A tyrosine on one helix of a Pseudomonas recombinase family protein offered a binder both an aromatic ring to lean against and a hydroxyl for hydrogen bonding. That protein was the target, and the starting design was a 63-residue minibinder with three helices. Nothing was tested at the bench: all structures and effects on binding were model predictions.

Target sequence: MEVVAYYRVSTKGQGESGLGLEAQREYIKFAAEQHGWVVVAEFEDVGVSGGIHPLERPAGAKAFADGHPVVVAKLDRLSRDVEHIAGLMKRHEFRVATMPTADAFQLHIYAVLAEQERRFISERTKAAL

Starting binder: SGRRLAALVRRIYSASPEFRELTRAFFRYLRKHLETGSREALREAQELFQQLVEIVRRARAAQ

Here is the predicted structure of the unmutated complex.
């Protein structure tokens, strides 16, 4: 399977989990060897917060527009916002090298669960008001 | 297909209080990890997610 790699490094201080570009490459390289992925392009955002939607990032937009599945080292490289991740799952194919489940079946379950959890929170908020 | 999987997951979620509780715990730990970088929160989220996946796999195999 041909994939594109996406990397992100924040400029924020030590309060945010950091993962260097070299470490992200190593995670993706190892996962690619284990799963038979071929990395055909690499995209990176340097100094970009995980709070910004991946499609609003310069390299993130290019990675998801490329037409191949996108691979990230860890889920937090995509976003700090669960809703961003769930939305991407609905329209895009991606893999997470360090999730124990780096396949489409399990990520699809994630997207459905995120949808149900979002509706649950909304219903409780309406009931309290 | 993805539509059949989504329908199955929604059905389990609706029918099982235990599945709903596991789902809430999963997203609680995942959000903690995403907000703080906690590796322990990630490990908890991963373990809970594997339990959720296994429940779905068993339900799918029983059809």
């Amino acid at each position: 399977m041909e994939v594109v790699a996406y990397y992100r490094v924040s400029t924020k201080g030590q309060g945010e989990s950091g993962l260097g570009l070299e470490a992200q490459r190593e995670y993706i390289k190892f996962a690619a060897e284990q799963h038979g992925w071929v990395v055909v392009a690499e995209f990176e955002d340097v100094g970009v917060s995980g709070g910004i939607h991946p499609l609003e990032r310069p390299a993130g937009a290019k990675a998801f527009a490329d037409g191949h599945p996108v691979v990230v080292a860890k889920l937090d490289r995509l976003s700090r916002d669960v809703e961003h991740i769930a939305g991407l799952m609905k329209r895009h194919e991606f893999r997470v090298a360090t999730m124990p489940t780096a396949d489409a079946f399990q990520l699809h379950i994630y997207a459905v669960l995120a949808e149900q959890e979002r509706r649950f929170i909304s219903e409780r908020t309406k009931a309290a008001l | 297909s993805g539509r059949r999987l989504a329908a199955l997951v929604r059905r389990i979620y609706s029918a099982s209080p235990e599945f709903r509780e596991l789902t809430r715990a999963f997203f609680r730990y995942l959000r903690k990890h995403l907000e703080t970088g906690s590796r322990e929160a990630l490990r908890e989220a991963q373990e809970l997610f594997q339990q959720l996946v296994e429940i779905v796999r068993r339900a799918r195999a029983a059809q």

The tyrosine, Y110, belonged to a greasy stretch of the target that included F105, I109, V112 and L113, with E115, Q116 and E117 forming a polar edge. Each candidate was made from the baseline, the best design up to that point, and compared with it. Replacements were always in the binder, and the residues they touched were the target's.

## Candidate 1: H33K

The first replacement was H to K at position 33, in the second helix, where the histidine grazed the target's D76. Predicted binding strength seemed lower than for the baseline, which was retained. The lysine found no lasting partner, so a nearby acid had not guaranteed a salt bridge. The contacts did little to explain the decline.

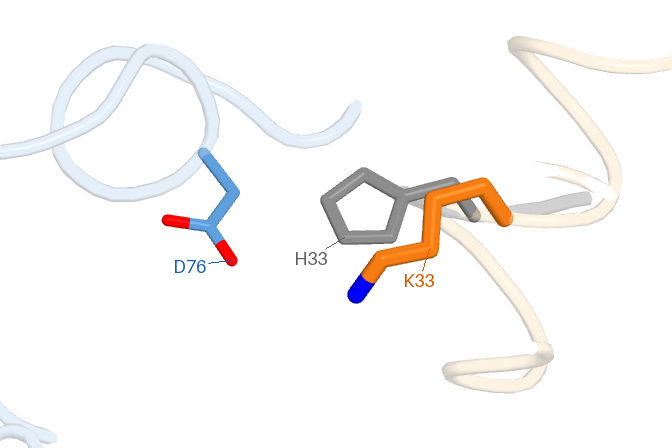
H to K at position 33 near the target's D76, with the old side chain gray, the new one orange and target residues blue. Here and below, any dashes link polar atoms that lie close in one sampled model; some don't hold up in repeat predictions, and the text doesn't count them.

## Candidate 2: F26G

F to G at position 26 removed a second-helix ring that rested against Y110. The model predicted neither gain nor loss, and the baseline stood. Glycine made no stable contact, and the binder's F27 also left Y110, but its Y13 and T23 reached the target's E117. Those additions may have offset the losses.

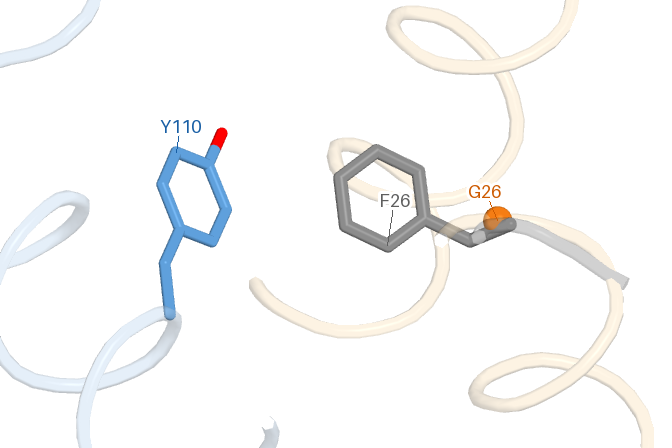
F to G at position 26, with the target's Y110.

## Candidate 3: G2A

G to A at position 2 added a methyl group at the start of the first helix, where glycine brushed H108. Predicted binding held steady, so glycine stayed. Alanine touched H108 just as lightly, suggesting that a small side chain fitted without contributing much.

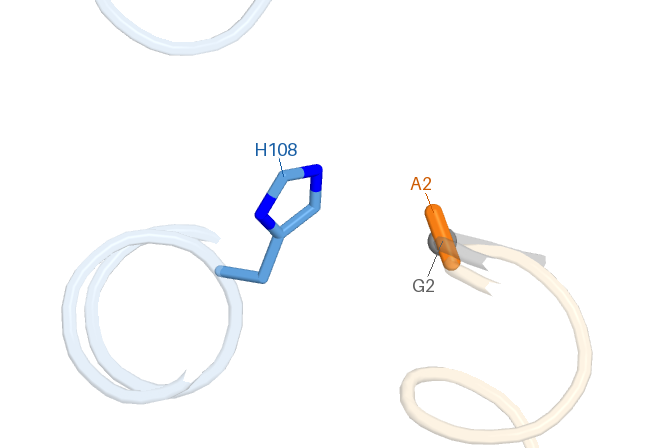
G to A at position 2, beside the target's H108.

## Candidate 4: L30Y

L to Y at position 30 replaced a second-helix leucine lying against L75 and Y110. In silico this looked like an upgrade, and it became the baseline. The tyrosine stayed against Y110 and hydrogen-bonded to T98 in a target loop, while the backbone of the binder's G2 gained a hydrogen bond to H108. A polar group may have suited this spot, though the gain could not be pinned on either bond.

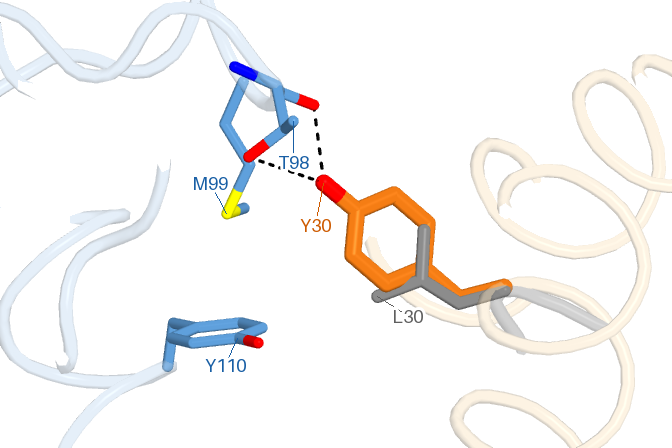
L to Y at position 30, with the old binder overlaid on the new pose and the target's T98, M99 and Y110.

## Candidate 5: F27H, F49Q, Q50Y

This candidate combined F to H at position 27, F to Q at position 49 and Q to Y at position 50. F27, in the second helix, spanned Y110, L113, A114 and E117. In the third helix, F49 covered M99, Q106 and Y110, while Q50 had no settled partner.

Computed binding fell far below the baseline, and the candidate was dropped. H27 hydrogen-bonded to E117 and Q49 to Y110, while Y50 stayed unengaged. However, H27 lost Y110 and A114, and the binder's F26, Y30 and L52 also lost packing. New hydrogen bonds probably could not repay the loss of hydrophobic cover, although no single replacement could be blamed.

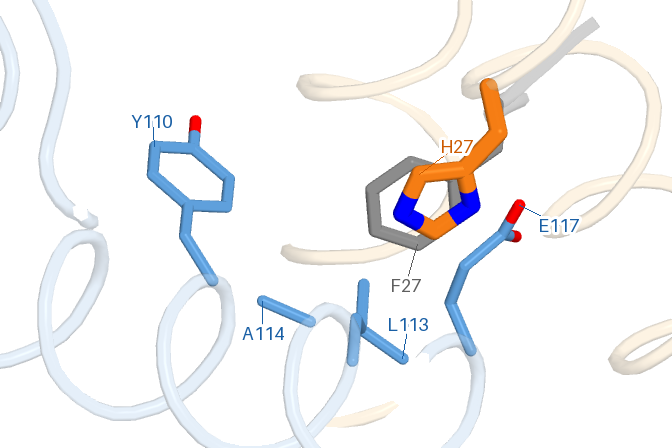
F to H at position 27, with the target's Y110, L113, A114 and E117.

## Candidate 6: A6L

A to L at position 6 enlarged a first-helix residue that lightly touched V82, H108 and V112. It brought no predicted advantage or penalty and was not adopted. Leucine settled firmly against the same residues, but the binder's G2 lost its bond to H108 and its L5 left I109. Filling one space apparently loosened neighboring contacts.

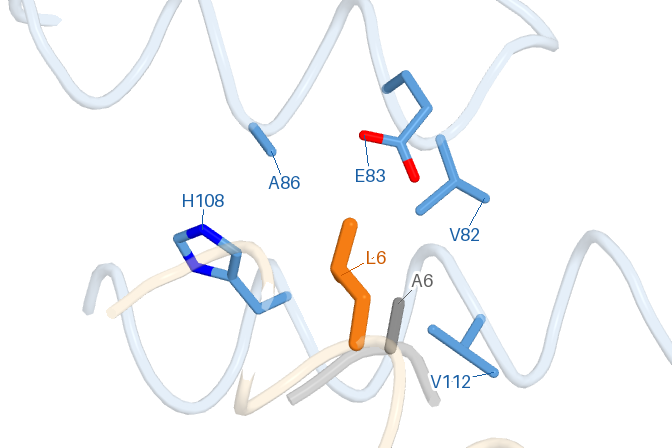
A to L at position 6, with the target's V82, H108 and V112.

## Candidate 7: Y13T, Y30I, L34W

Here the replacements were Y to T at position 13, Y to I at position 30 and L to W at position 34. Y13 had lain against Q116, Y30 had engaged T98 and Y110, and L34 had touched the loop residues K74 and T98.

Modelled binding was essentially unchanged, as was the baseline. T13 added a hydrogen bond to Q116, I30 made no lasting contact, and W34 kept only K74. The binder's R31 also paired with E117, so gains and losses may have cancelled.

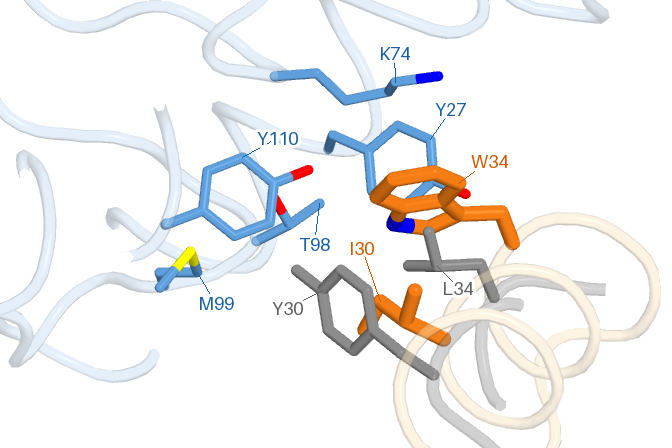
L to W at position 34 and Y to I at position 30, with the target's K74, T98 and Y110.

## Candidate 8: G2N, L5F, Y30L

G to N at position 2 came with L to F at position 5 and Y to L at position 30. G2 had bonded to H108 through its backbone, L5 had nestled against F105, H108 and I109, and Y30 had engaged T98 and Y110.

The computed result looked like a downgrade and was set aside. F5 kept the leucine's partners, but N2 only skimmed H108, and L30 returned to L75 and Y110 without the T98 bond. Reversing the earlier gain at position 30 plausibly contributed, though it was not isolated.

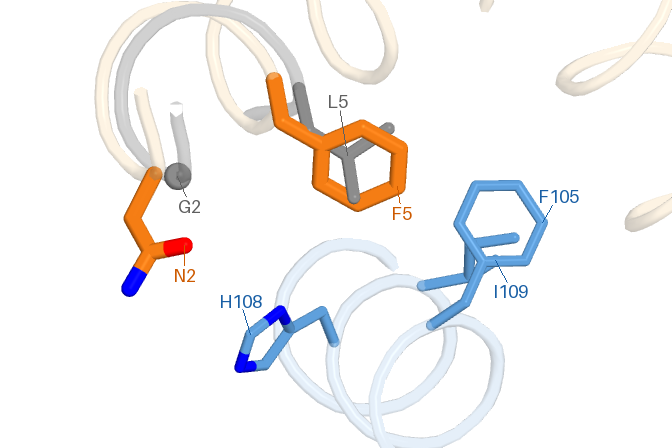
L to F at position 5 and G to N at position 2, with the old binder overlaid on the new pose and the target's F105, H108 and I109.

## Candidate 9: Y30N

Y to N at position 30 exchanged the ring that engaged T98 and Y110 for a short amide. Predicted engagement of the target improved, making this the new baseline. Asparagine hardly reached Y110, and contact with L113 passed from the binder's V9 to its F49. The T98 bond was evidently dispensable. A smaller polar residue may have let the helices seat better, but the contacts gave no clear explanation.

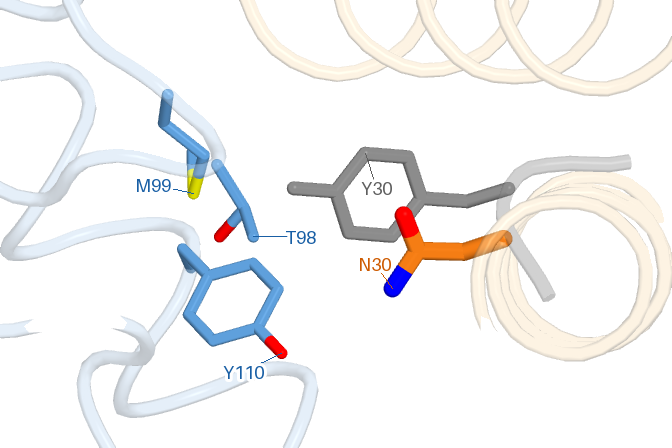
Y to N at position 30, with the target's T98, M99 and Y110.

## Candidate 10: R10H, R24E, F27S

This candidate carried R to H at position 10, R to E at position 24 and F to S at position 27. R10 had formed a salt bridge with E115, R24 had paired with E117 and leaned on F120, and F27 had stretched from Y110 to E117.

Predicted binding strength was far lower, and the baseline remained. H10 hydrogen-bonded to Q116 and R119, E24 paired with R124, and S27 kept only E117. The new polar links likely failed to make up for the missing ring and original salt bridges, whose separate costs were unknown.

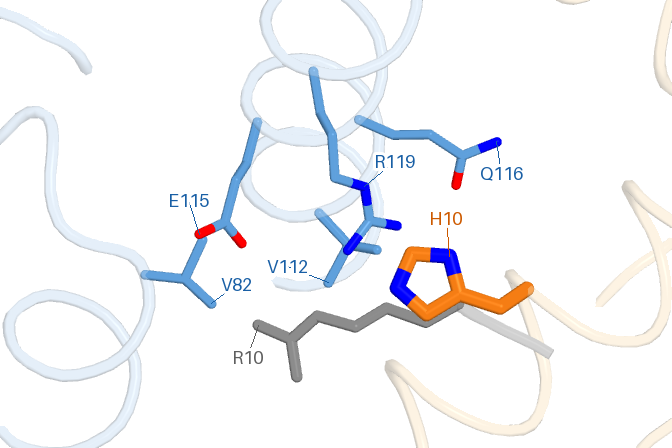
R to H at position 10, with the target's E115, Q116 and R119.

## Candidate 11: G2L

G to L at position 2 put a bulky side chain where the glycine backbone bonded to H108. The variant was expected to bind worse and was discarded. Leucine kept that bond and added packing against A86, M89 and H108, yet the binder's F49 lost L113. Bulk at this tip may have shifted the binder at the expense of the central interface.

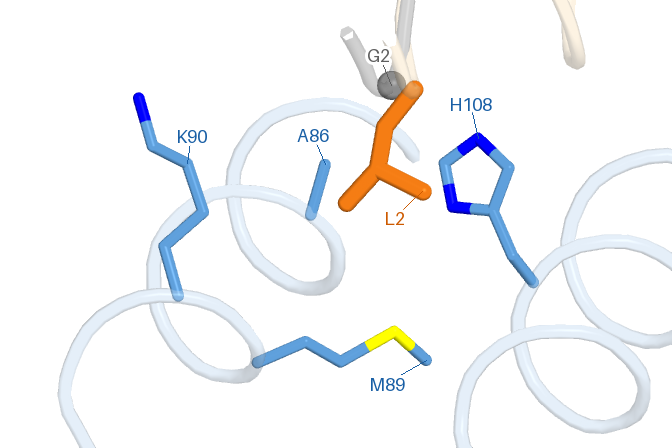
G to L at position 2, with the target's A86, M89 and H108.

## Candidate 12: Y13F, R24I, Q50N

Y to F at position 13 accompanied R to I at position 24 and Q to N at position 50. Y13 had touched Q116, R24 had engaged E117 and F120, and Q50 had brushed Q106.

Binding held level in the model, so none was carried forward. F13 reached F120 as well as Q116, I24 kept F120 without the salt bridge, and N50 had no regular partner. Extra nonpolar contact around F120 perhaps balanced the lost charge pair.

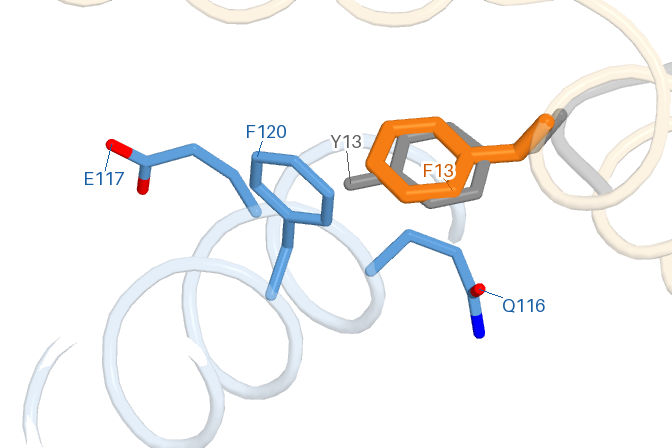
Y to F at position 13, with the target's Q116, E117 and F120.

## Candidate 13: R24H

R to H at position 24 changed only the arginine that paired with E117 and lay against F120. The prediction was a wash, and arginine stayed. Histidine hydrogen-bonded to E117 and still touched F120, suggesting that a salt bridge was optional here.

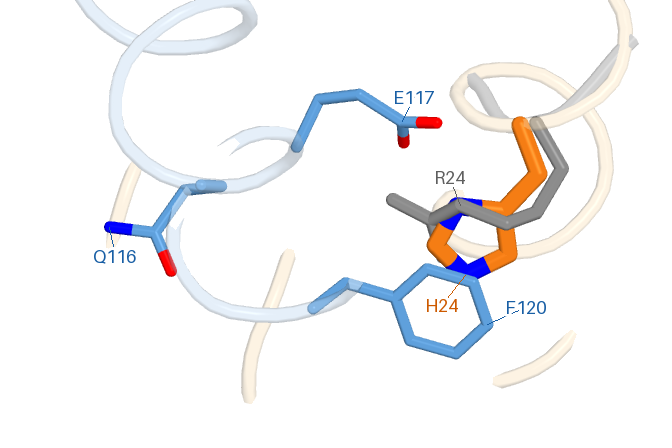
R to H at position 24, with the target's E117 and F120.

## Candidate 14: R10P, F27K, V56F

These replacements were R to P at position 10, F to K at position 27 and V to F at position 56. R10 had paired with E115, F27 had covered the patch around L113, and V56, in the third helix, had touched I109.

Computed engagement was greatly reduced, and the candidate was rejected. The model could not place the binder reliably, leaving no contacts to interpret. Proline may have disrupted the first helix, lysine put a charge on a greasy surface, and phenylalanine may have crowded I109.

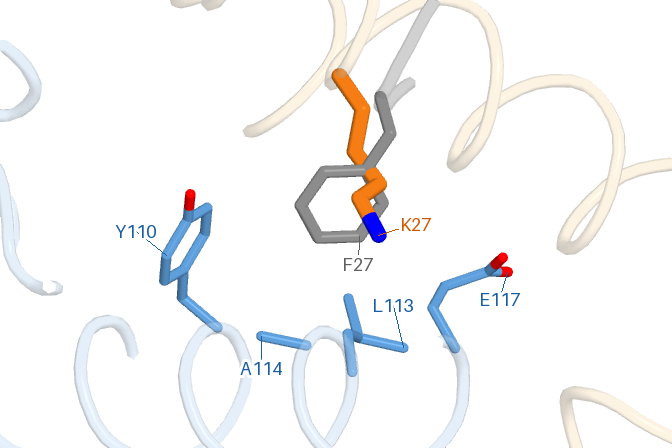
F to K at position 27, with the target's Y110, L113, A114 and E117.

## Candidate 15: L5D

L to D at position 5 introduced an acid where leucine rested on F105 and H108. Predicted binding was weaker than for the baseline, which stood. Aspartate kept only F105, and the binder's G2 lost its bond to H108. A short, charged side chain was probably a poor cover for these rings.

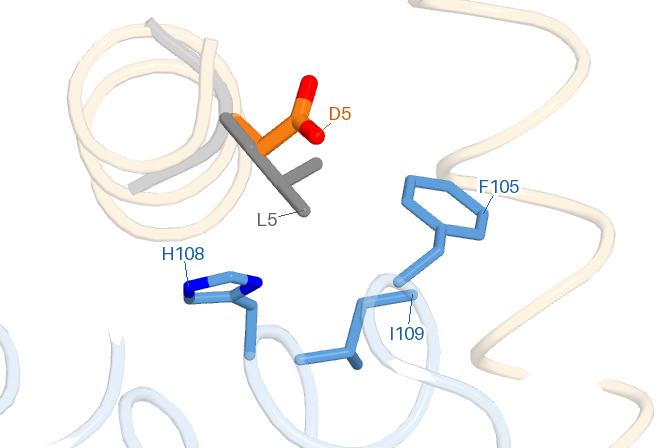
L to D at position 5, with the target's F105, H108 and I109.

## Candidate 16: G2S, V9I, L42H

This candidate joined G to S at position 2, V to I at position 9 and L to H at position 42. G2 had bonded to H108, V9 had touched V112, and L42, in the third helix, had no steady partner.

The model favored it, and all three replacements entered the baseline. I9 reached I109 as well as V112, and the binder's V56 gained F105. S2 merely grazed A86 and H108, while H42 stayed unengaged. Fuller hydrophobic packing was a plausible cause, but no replacement could be credited individually.

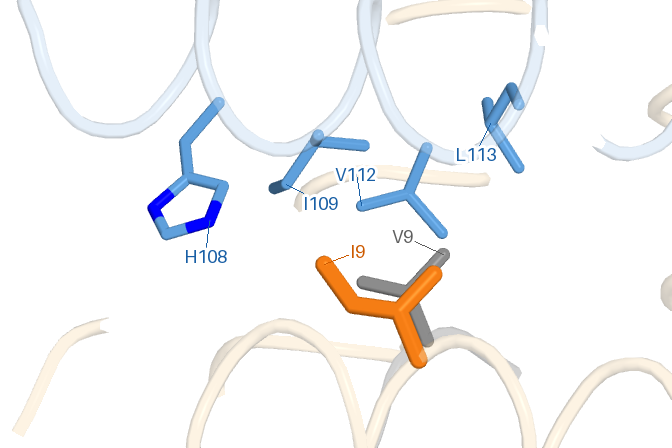
V to I at position 9, with the target's I109 and V112.

## Candidate 17: N30Y

N to Y at position 30 restored the ring where asparagine lightly touched Y110. Predicted binding deteriorated sharply, so asparagine was kept. Tyrosine hydrogen-bonded to T98 and pressed against T98, M99 and Y110, and these richer contacts did not explain the drop. Although tyrosine had beaten leucine, it had now trailed asparagine in two backgrounds, perhaps because its bulk strained the fit.

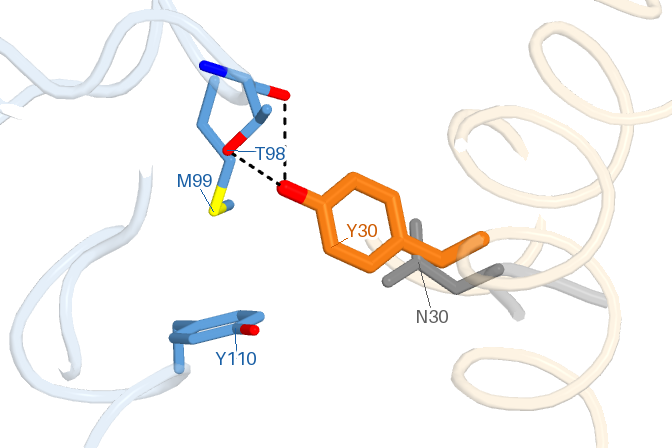
N to Y at position 30, with the target's T98, M99 and Y110.

## What the predictions favored

Candidate 16 was the best design overall, with a confidently modelled interface and far better predicted binding than the start. It carried S2, I9, N30 and H42.

Final binder: SSRRLAALIRRIYSASPEFRELTRAFFRYNRKHLETGSREAHREAQELFQQLVEIVRRARAAQ

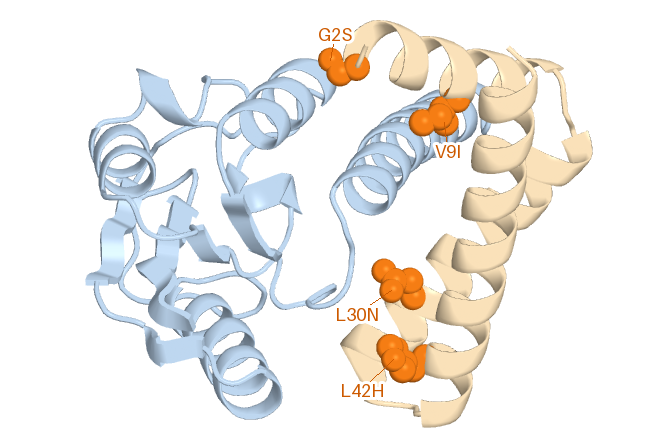
The final complex, with the target pale blue, the binder pale orange and side chains that differ from the start as orange spheres.

The predictions favored hydrophobic cover along the target's helix from F105 to A114. The binder's F27 and F49 flanked Y110, while F19, T23 and L52 joined F27 on L113. Its L5, I9, V53 and V56 covered the surface formed by F105, I109 and V112. Every candidate that replaced F27 with a polar residue fared far worse, although each carried other replacements too. F26, by contrast, proved dispensable.

At the polar edge, the binder's R10 paired with E115 and its R24 with E117, with histidine serving about equally at position 24. Position 30 did best with a small polar asparagine, and position 2 with a small residue. The predictions argued against bulk at position 2, an acid at position 5, lysine at position 33, and giving up central aromatic packing for extra hydrogen bonds.